# Designing a minibinder against a Chlorobiaceae sulfurtransferase

The target was a sulfurtransferase from Chlorobiaceae, possibly a single domain of the full protein. The site combined its N-terminal region, a helix and loop near its C-terminus, and a glutamine from the middle of the chain.

Target sequence: MFGNLFSGAGALEATAAMIERTWPLPTVTARELSAMLLKKTPVMLFDVRTREEYERSHIAEAELLEPGTGPDEFMRDYGGRVRGVTLVFYCSVGQRSSEMLARIRDRCLASGAVECYNLRGGIFRWYNEGFPVFDTKGETPDIHGYNALWGMMIEKRKKK

Starting binder, 86 residues: DEELRRRFEEAKEGLPHGPEAIRALAVIVIGLQIRKGPPSEEVHELMNELAEALKEIEHGHHHGHVDEEAVERAREIAERIYELLA

Here is the predicted structure of the unmutated complex.
């Protein structure tokens, strides 16, 4: 049942499933996140990647959160803003954001957060499903692949 | 795990024969790195080097030949990563 890692067609799906087994944390799909953003649900969206990755492109309204951010630092910077808010975390495929969530979720919930979700499949899945990403100039077809090997899971968009 | 090692060897062996082995090997290496956690600088660089070798193999396939040097390099790099992460 662990998926077919060798099919090629399901590589990102298999990776997301592996991450969920390793860190069994709540998740939302790209479609669910898109709906939250469109409905103006109180959402804090965190991009748990490097600045270089974020600047290449990111999901609209995402705040950059360095992967090495400790739980005390996170709660100092954001803890006063989580009451009544849904938090969603993402990285490339969900690994770094799962590690972040594991460190901070209980504290966020104790401070009144509605819930903390990992974006299933990260920004790679979001991108592959056709949802928009942005840089400082606006919507862009570009996305950072983390490294060249991980980038093989991205379905590069054709230029318009 | 024995099944993972078998699939890894199968992917390495299949590199001369088509793009399916290239994708399979890449997915296995990525999965190992995910299970181990954020990659060290050494592993990160090896993953980039592996990607370059795999692209060279794919380029050869596109032109109708096997880039044997790139295949050997990919196998060596992939094995080194496996030793570090598995």

All structures and outcomes here were computed by modelling the interface, and none was measured. Each variant was built on and compared with the template, meaning the best design up to that point. Replacements always refer to the binder.

## Helix 2 and the surface around target Trp150

The first variant combined R7W, I34T and G37L, and was predicted to diminish binding greatly. Binder Ile34, in helix 2, had rested against target Ile19, Gln95 and Trp150, with a backbone hydrogen bond to Gln95. Gly37, in the following loop, only grazed Gln95, and Arg7 in helix 1 had no consistent partner. The variant could not be placed reliably, so the cause remained unknown.

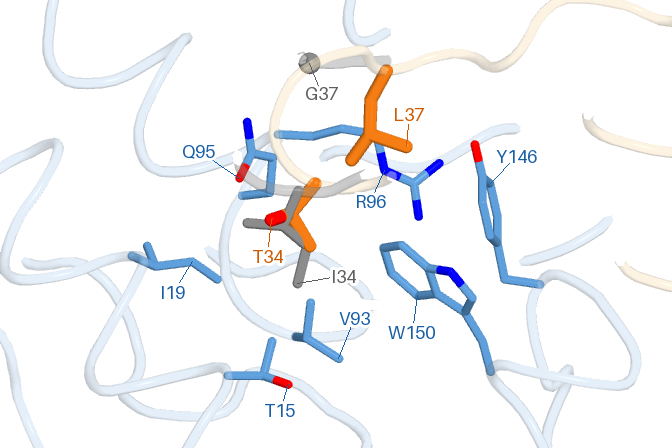
I34T and G37L near target Ile19, Gln95 and Trp150, with old side chains gray, new ones orange and target residues blue. In every panel, a dashed line is a polar contact in that particular model; the text follows the consensus of the predictions, so the two can differ.

I28E, V29T, I34F and N48L together were far inferior by the score. Again no trustworthy complex emerged. Binder Val29 had touched target Leu149, and Asn48 in helix 3 had hydrogen-bonded to the backbone of target Ala148, which a leucine side chain cannot do. Either loss might have mattered, as might the bulky ring at 34 or the new charge at 28.

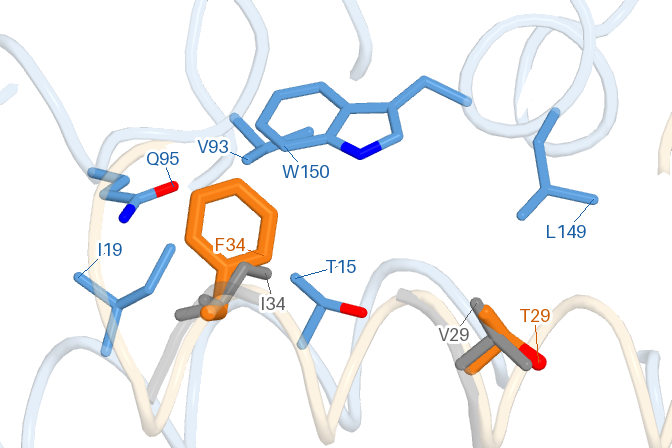
I34F and V29T, laid onto the earlier design's pose, near target Gln95, Leu149 and Trp150.

With I30V, P38L, L50M and L54E, predicted binding was about unchanged. The shorter Val30 kept target Leu149 and Trp150 but no longer reached Met153. In helix 3, Met50 still met Leu149, while Glu54 only brushed Met152. New contacts may have compensated: loop residue Leu38 lay against target Gln95 and Arg96, and binder Arg23 bonded to the backbone of target Phe6.

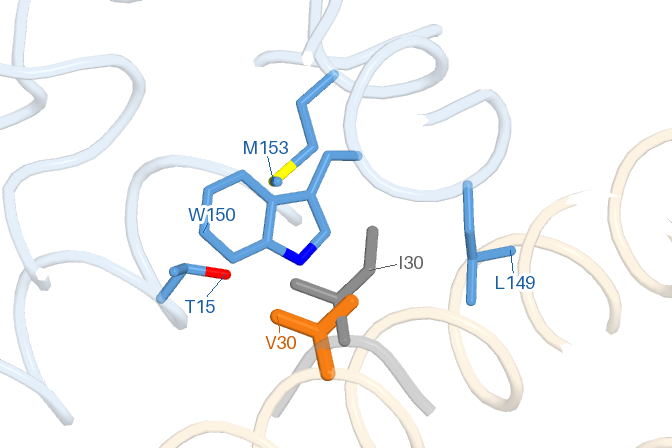
I30V beside target Leu149, Trp150 and Met153.

R7K with I34L scored level with the template. Leu34 traded target Ile19 for Thr15 and retained Gln95, Trp150 and the backbone bond, as suited an exchange of similar nonpolar side chains. Lys7 remained unengaged.

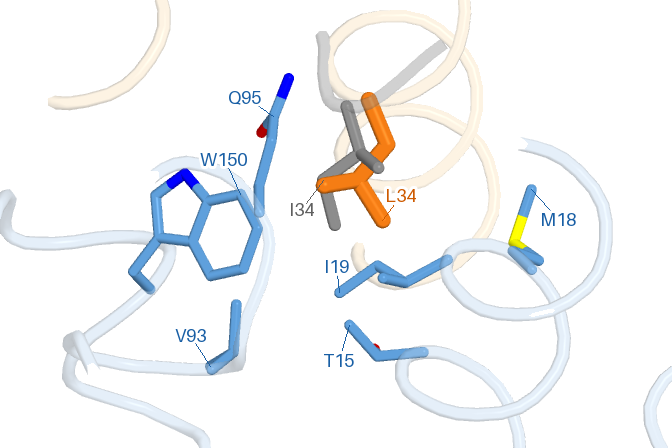
I34L among target Thr15, Ile19, Gln95 and Trp150.

I30Y, H44L and M47L were predicted to diminish binding. Tyr30 kept the isoleucine's partners and added a hydrogen bond to the backbone of target Leu149. The new helix 3 leucines also kept their neighbours, target Asn147 for position 44 and Leu149 for 47. However, the binder shifted, perhaps to accommodate the ring.

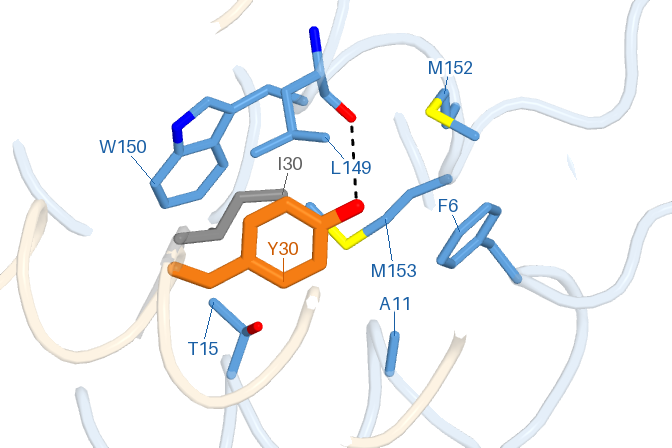
I30Y with target Leu149, Trp150, Met152 and Met153.

The pair I30M and V71I was predicted to boost binding greatly, and became the template. Met30 touched the same target Leu149, Trp150 and Met153, and its flexible chain may have fitted them more closely. Binder His44 also gained a hydrogen bond to target Asn147. Ile71, in helix 4, lay off the interface, but its share of the effect was not separated.

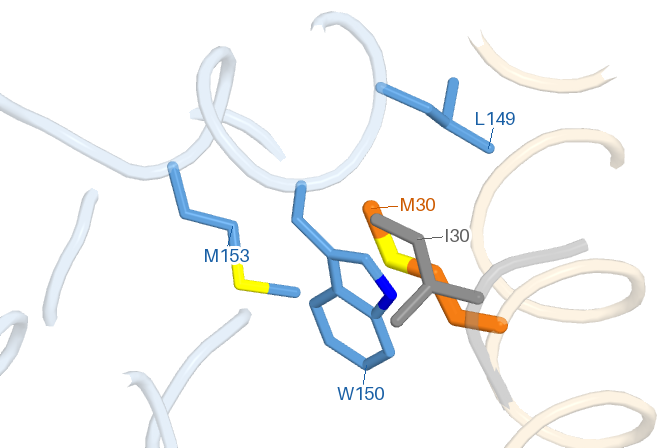
I30M against target Leu149, Trp150 and Met153.

A variant carrying M30I, G31I and M47I came out far inferior by the score. Positions 30 and 47 kept their partners. In helix 2, Gly31 had scarcely reached target Met18, whereas Ile31 pressed against Phe2, Ala14 and Met18. Meanwhile, binder Gln33 and Ile34 lost their hydrogen bonds to target Gln95, suggesting that the added bulk pushed that end of the helix away.

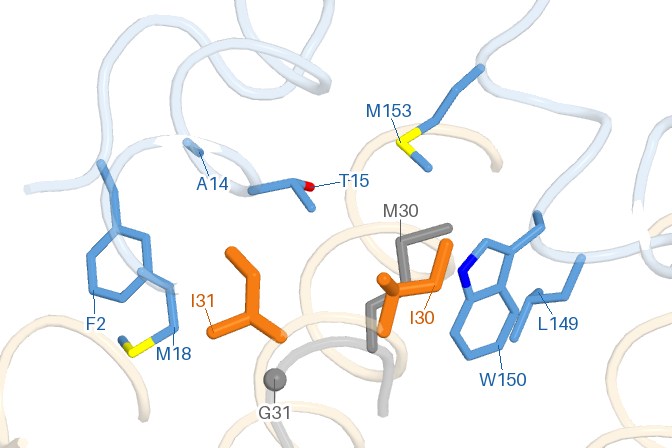
M30I and G31I with target Phe2, Ala14, Met18 and Trp150.

## The target's N-terminal loop and the binder's periphery

R23F, M30I, M47Q and R75I were together superior by the score, and all were carried forward. Arg23 in helix 2 had only skimmed target Leu5 and Phe6, while Phe23 spread over Leu5 through Gly8 and reached Met152. Gln47 kept the Leu149 contact and added hydrogen bonds to target Asn147 and Trp150, although binder Gln33 lost its bonds to Gln95 and Trp150. Ile30 kept the methionine's partners, and Ile75 in helix 4 had none. The ring and the amide were plausible contributors, but neither was isolated.

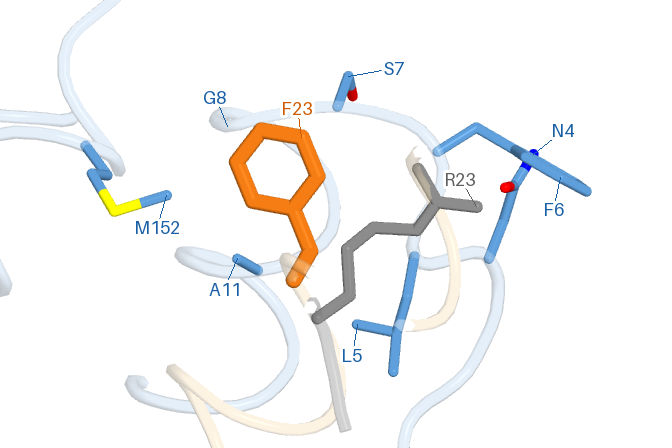
R23F beside target Leu5, Phe6, Ser7, Gly8 and Met152.

D67N and A86V left the score essentially where it was, and the template stood. Both loop positions were out of contact before and after, though binder Ala26 picked up target Met152.

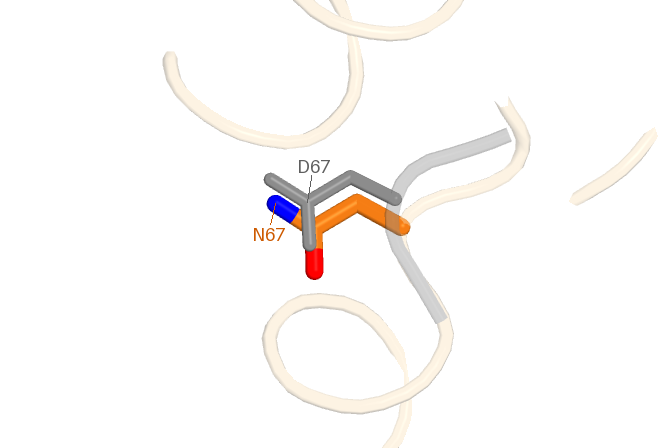
D67N, with no target residue close enough to be drawn.

For E20L, V27I and Q33R, the prediction was greatly diminished binding. These helix 2 positions had touched target Phe6, Ala11 and Trp150, respectively. The model found no dependable placement, so crowding by the larger residues at 27 or 33 was only a guess.

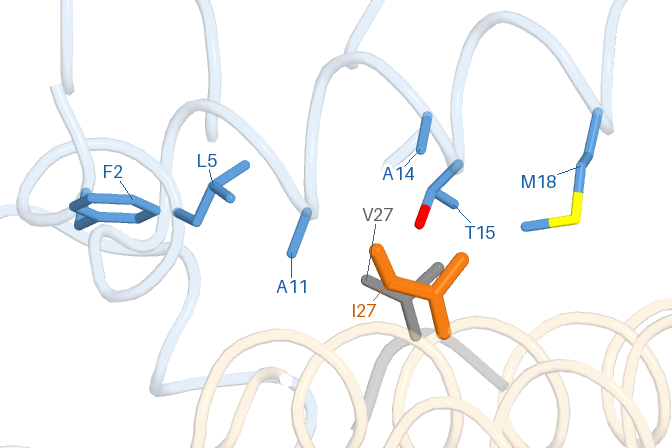
V27I near target Leu5, Ala11 and Ala14.

F23Q plus I28V proved far inferior by the score. Gln23 retained target Phe6 and touched Gly10 and Ala11, but gave up Leu5, Ser7, Gly8 and Met152. Since position 28 made no lasting contact in either form, the likelier cause was the loss of a broad nonpolar ring over the loop.

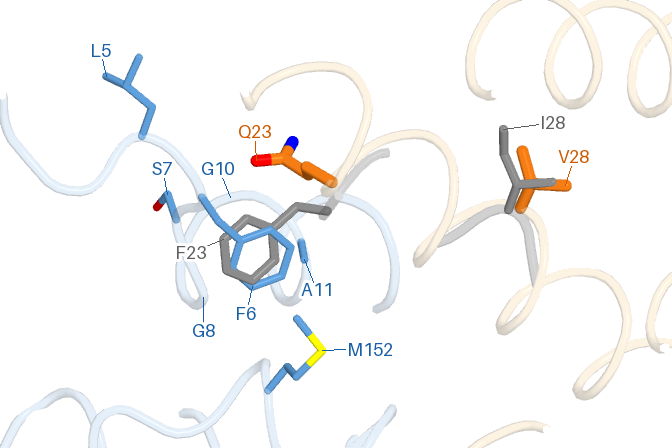
F23Q beside target Leu5, Phe6, Gly10 and Ala11.

## Helices 2 and 3 along target Asn147 to Met153

A24P, I30M, Q33L and L54F were predicted to diminish binding. Pro24 settled against target Leu5 and Phe6, Met30 and Leu33 kept their predecessors' partners, and Phe54 added Leu149 to Met152. But binder Val29 lost Leu149, and His44 lost target Tyr146 and Asn147. Proline within helix 2 may have disturbed the fit, and Met30 did not guarantee a gain.

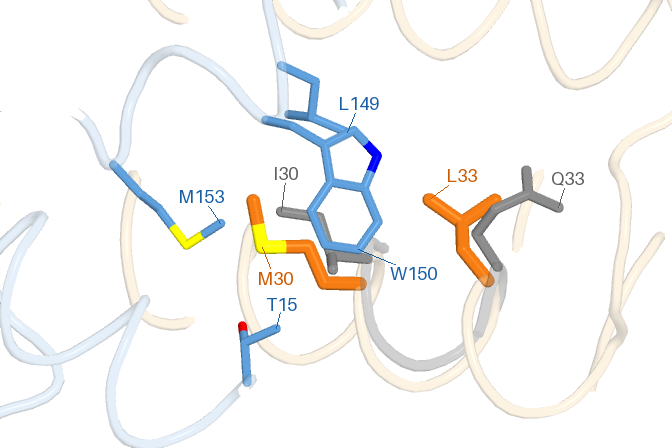
I30M and Q33L near target Leu149, Trp150 and Met153.

The combination of A26I, V29I and H44S was predicted to boost binding and became the new template. In helix 2, Ala26 had hardly met target Leu149, whereas Ile26 reached Met152, and Ile29 stayed on Leu149. Ser44 replaced the histidine's packing against Tyr146 and Asn147 with a hydrogen bond to Asn147. Binder Phe23 let go of Met152 and Ile34 of Trp150, but fuller coverage along this target helix may have outweighed that.

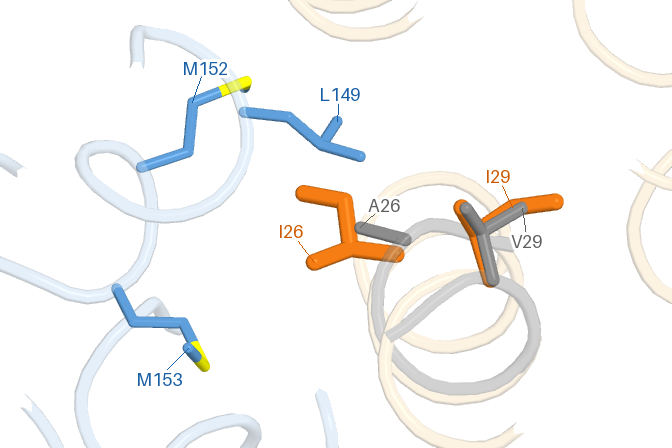
A26I and V29I facing target Leu149, Met152 and Met153.

K12R, E20D, Q33F and S44N gave a variant inferior by the score. The shorter Asp20 kept target Phe6 but lost Leu5. Phe33 stayed on Trp150 and gained a backbone bond to Gln95, Asn44 still bonded to Asn147, and Arg12 in helix 1 made no contact. These modest changes did not clearly explain the decline.

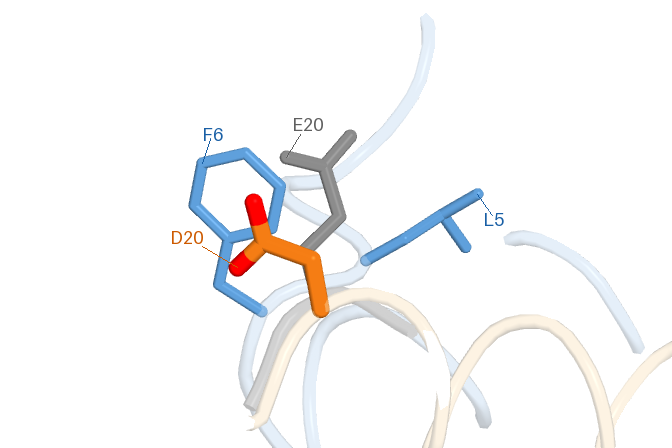
E20D beside target Leu5 and Phe6.

A51R with L54F was predicted to diminish binding sharply. Ala51 in helix 3 had sat against target Ala148 and Leu149. Arg51 extended to Met152 as well, and Phe54 added Leu149, but binder Ser44 lost its bond to Asn147. The larger side chains may have propped helix 3 away from its earlier seat.

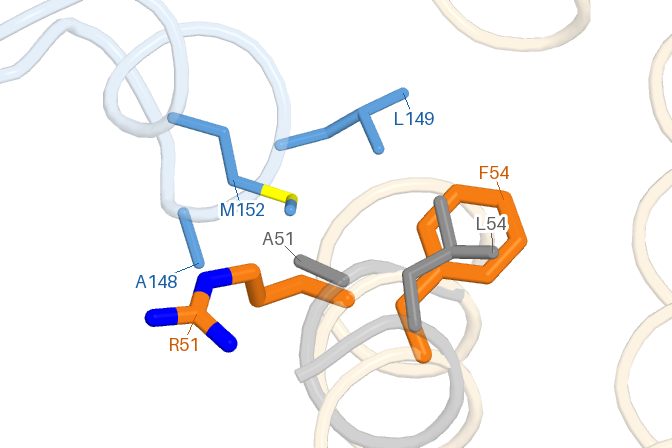
A51R and L54F against target Ala148, Leu149 and Met152.

The score rated S44D, Q47L and A51L far inferior. No credible bound arrangement was found. Leu47 could not have made the glutamine's bonds to target Asn147 and Trp150, Asp44 put a charge beside Asn147, and Leu51 again enlarged a position close to Ala148. Any of these could have contributed.

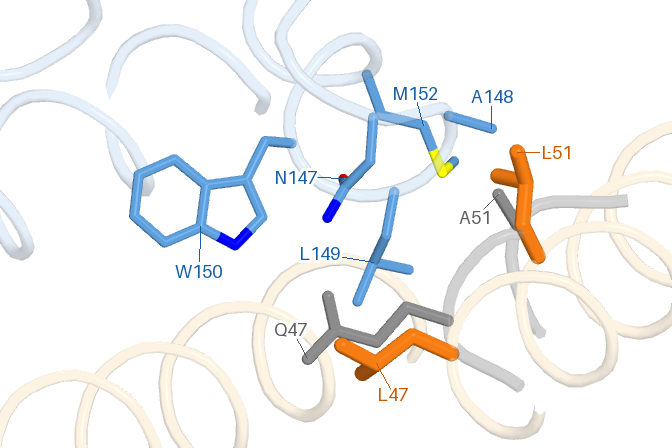
A51L and Q47L near target Asn147, Ala148, Leu149 and Trp150.

Q33L and L50K brought a large drop in predicted binding. Leu33 still touched target Trp150, but Lys50 abandoned Leu149. Binder Ile29 lost Leu149 too, and Glu20 and Phe23 lost target Leu5. Because methionine had been tolerated at 50, a charge facing the nonpolar Leu149 was a reasonable suspect, though Q33L was not cleared.

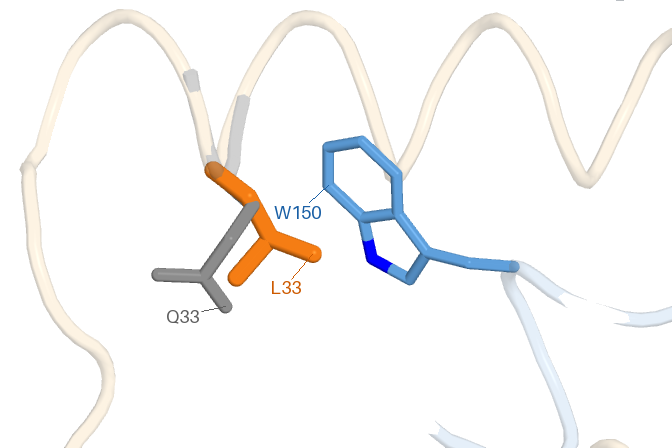
Q33L beside target Trp150.

E20K and I34N made little difference to the score and were not kept. Lys20 held only target Phe6. Asn34 still touched Gln95 but lost Ile19, Trp23 and the backbone bond, while binder Ser44 lost its bond to Asn147 and Gln47 its bond to Trp150. The contacts did not explain why this cost so little.

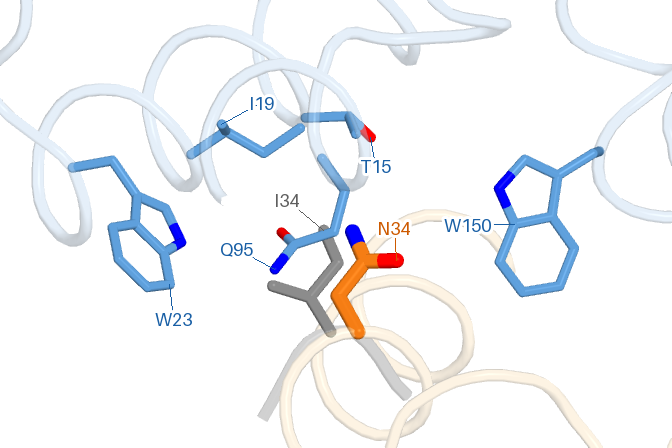
I34N near target Ile19, Trp23, Gln95 and Trp150.

## What this target wants from a binder

The best design carried R23F, A26I, V29I, H44S, M47Q, V71I and R75I. It was far superior to the start by the score, with a confidently predicted interface.

Final sequence: DEELRRRFEEAKEGLPHGPEAIFALIVIIIGLQIRKGPPSEEVSELQNELAEALKEIEHGHHHGHVDEEAIERAIEIAERIYELLA

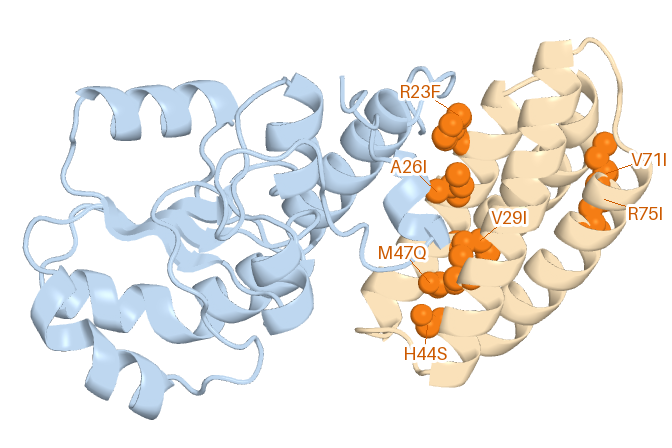
The final complex, with the target pale blue, the binder pale orange and side chains that differ from the start as orange spheres.

The predictions favored a nonpolar face on helix 2. That meant Phe23 across the target's Leu5 to Gly8 loop, Ile26 on Met152, Ile29 on Leu149, and isoleucine or methionine at 30 against Trp150 and Met153. On helix 3, they favored an uncharged, hydrophobic residue at 50 facing Leu149, a small Ala51, and neutral polar side chains at 44, 47 and 48, bonding to target Asn147, Trp150 and the Ala148 backbone.

Every variant that replaced Gln33, enlarged Gly31 or Ala51, or introduced Phe54 scored worse, as did those with Gln23, Tyr30, Lys50, or leucine or isoleucine at 47. These replacements always came with others, so they were cautions rather than firm rules. Position 34 tolerated leucine and asparagine, although the threonine and phenylalanine variants fared poorly. Overall, the models favored covering the target's nonpolar surfaces without crowding them, while preserving hydrogen bonds around Asn147.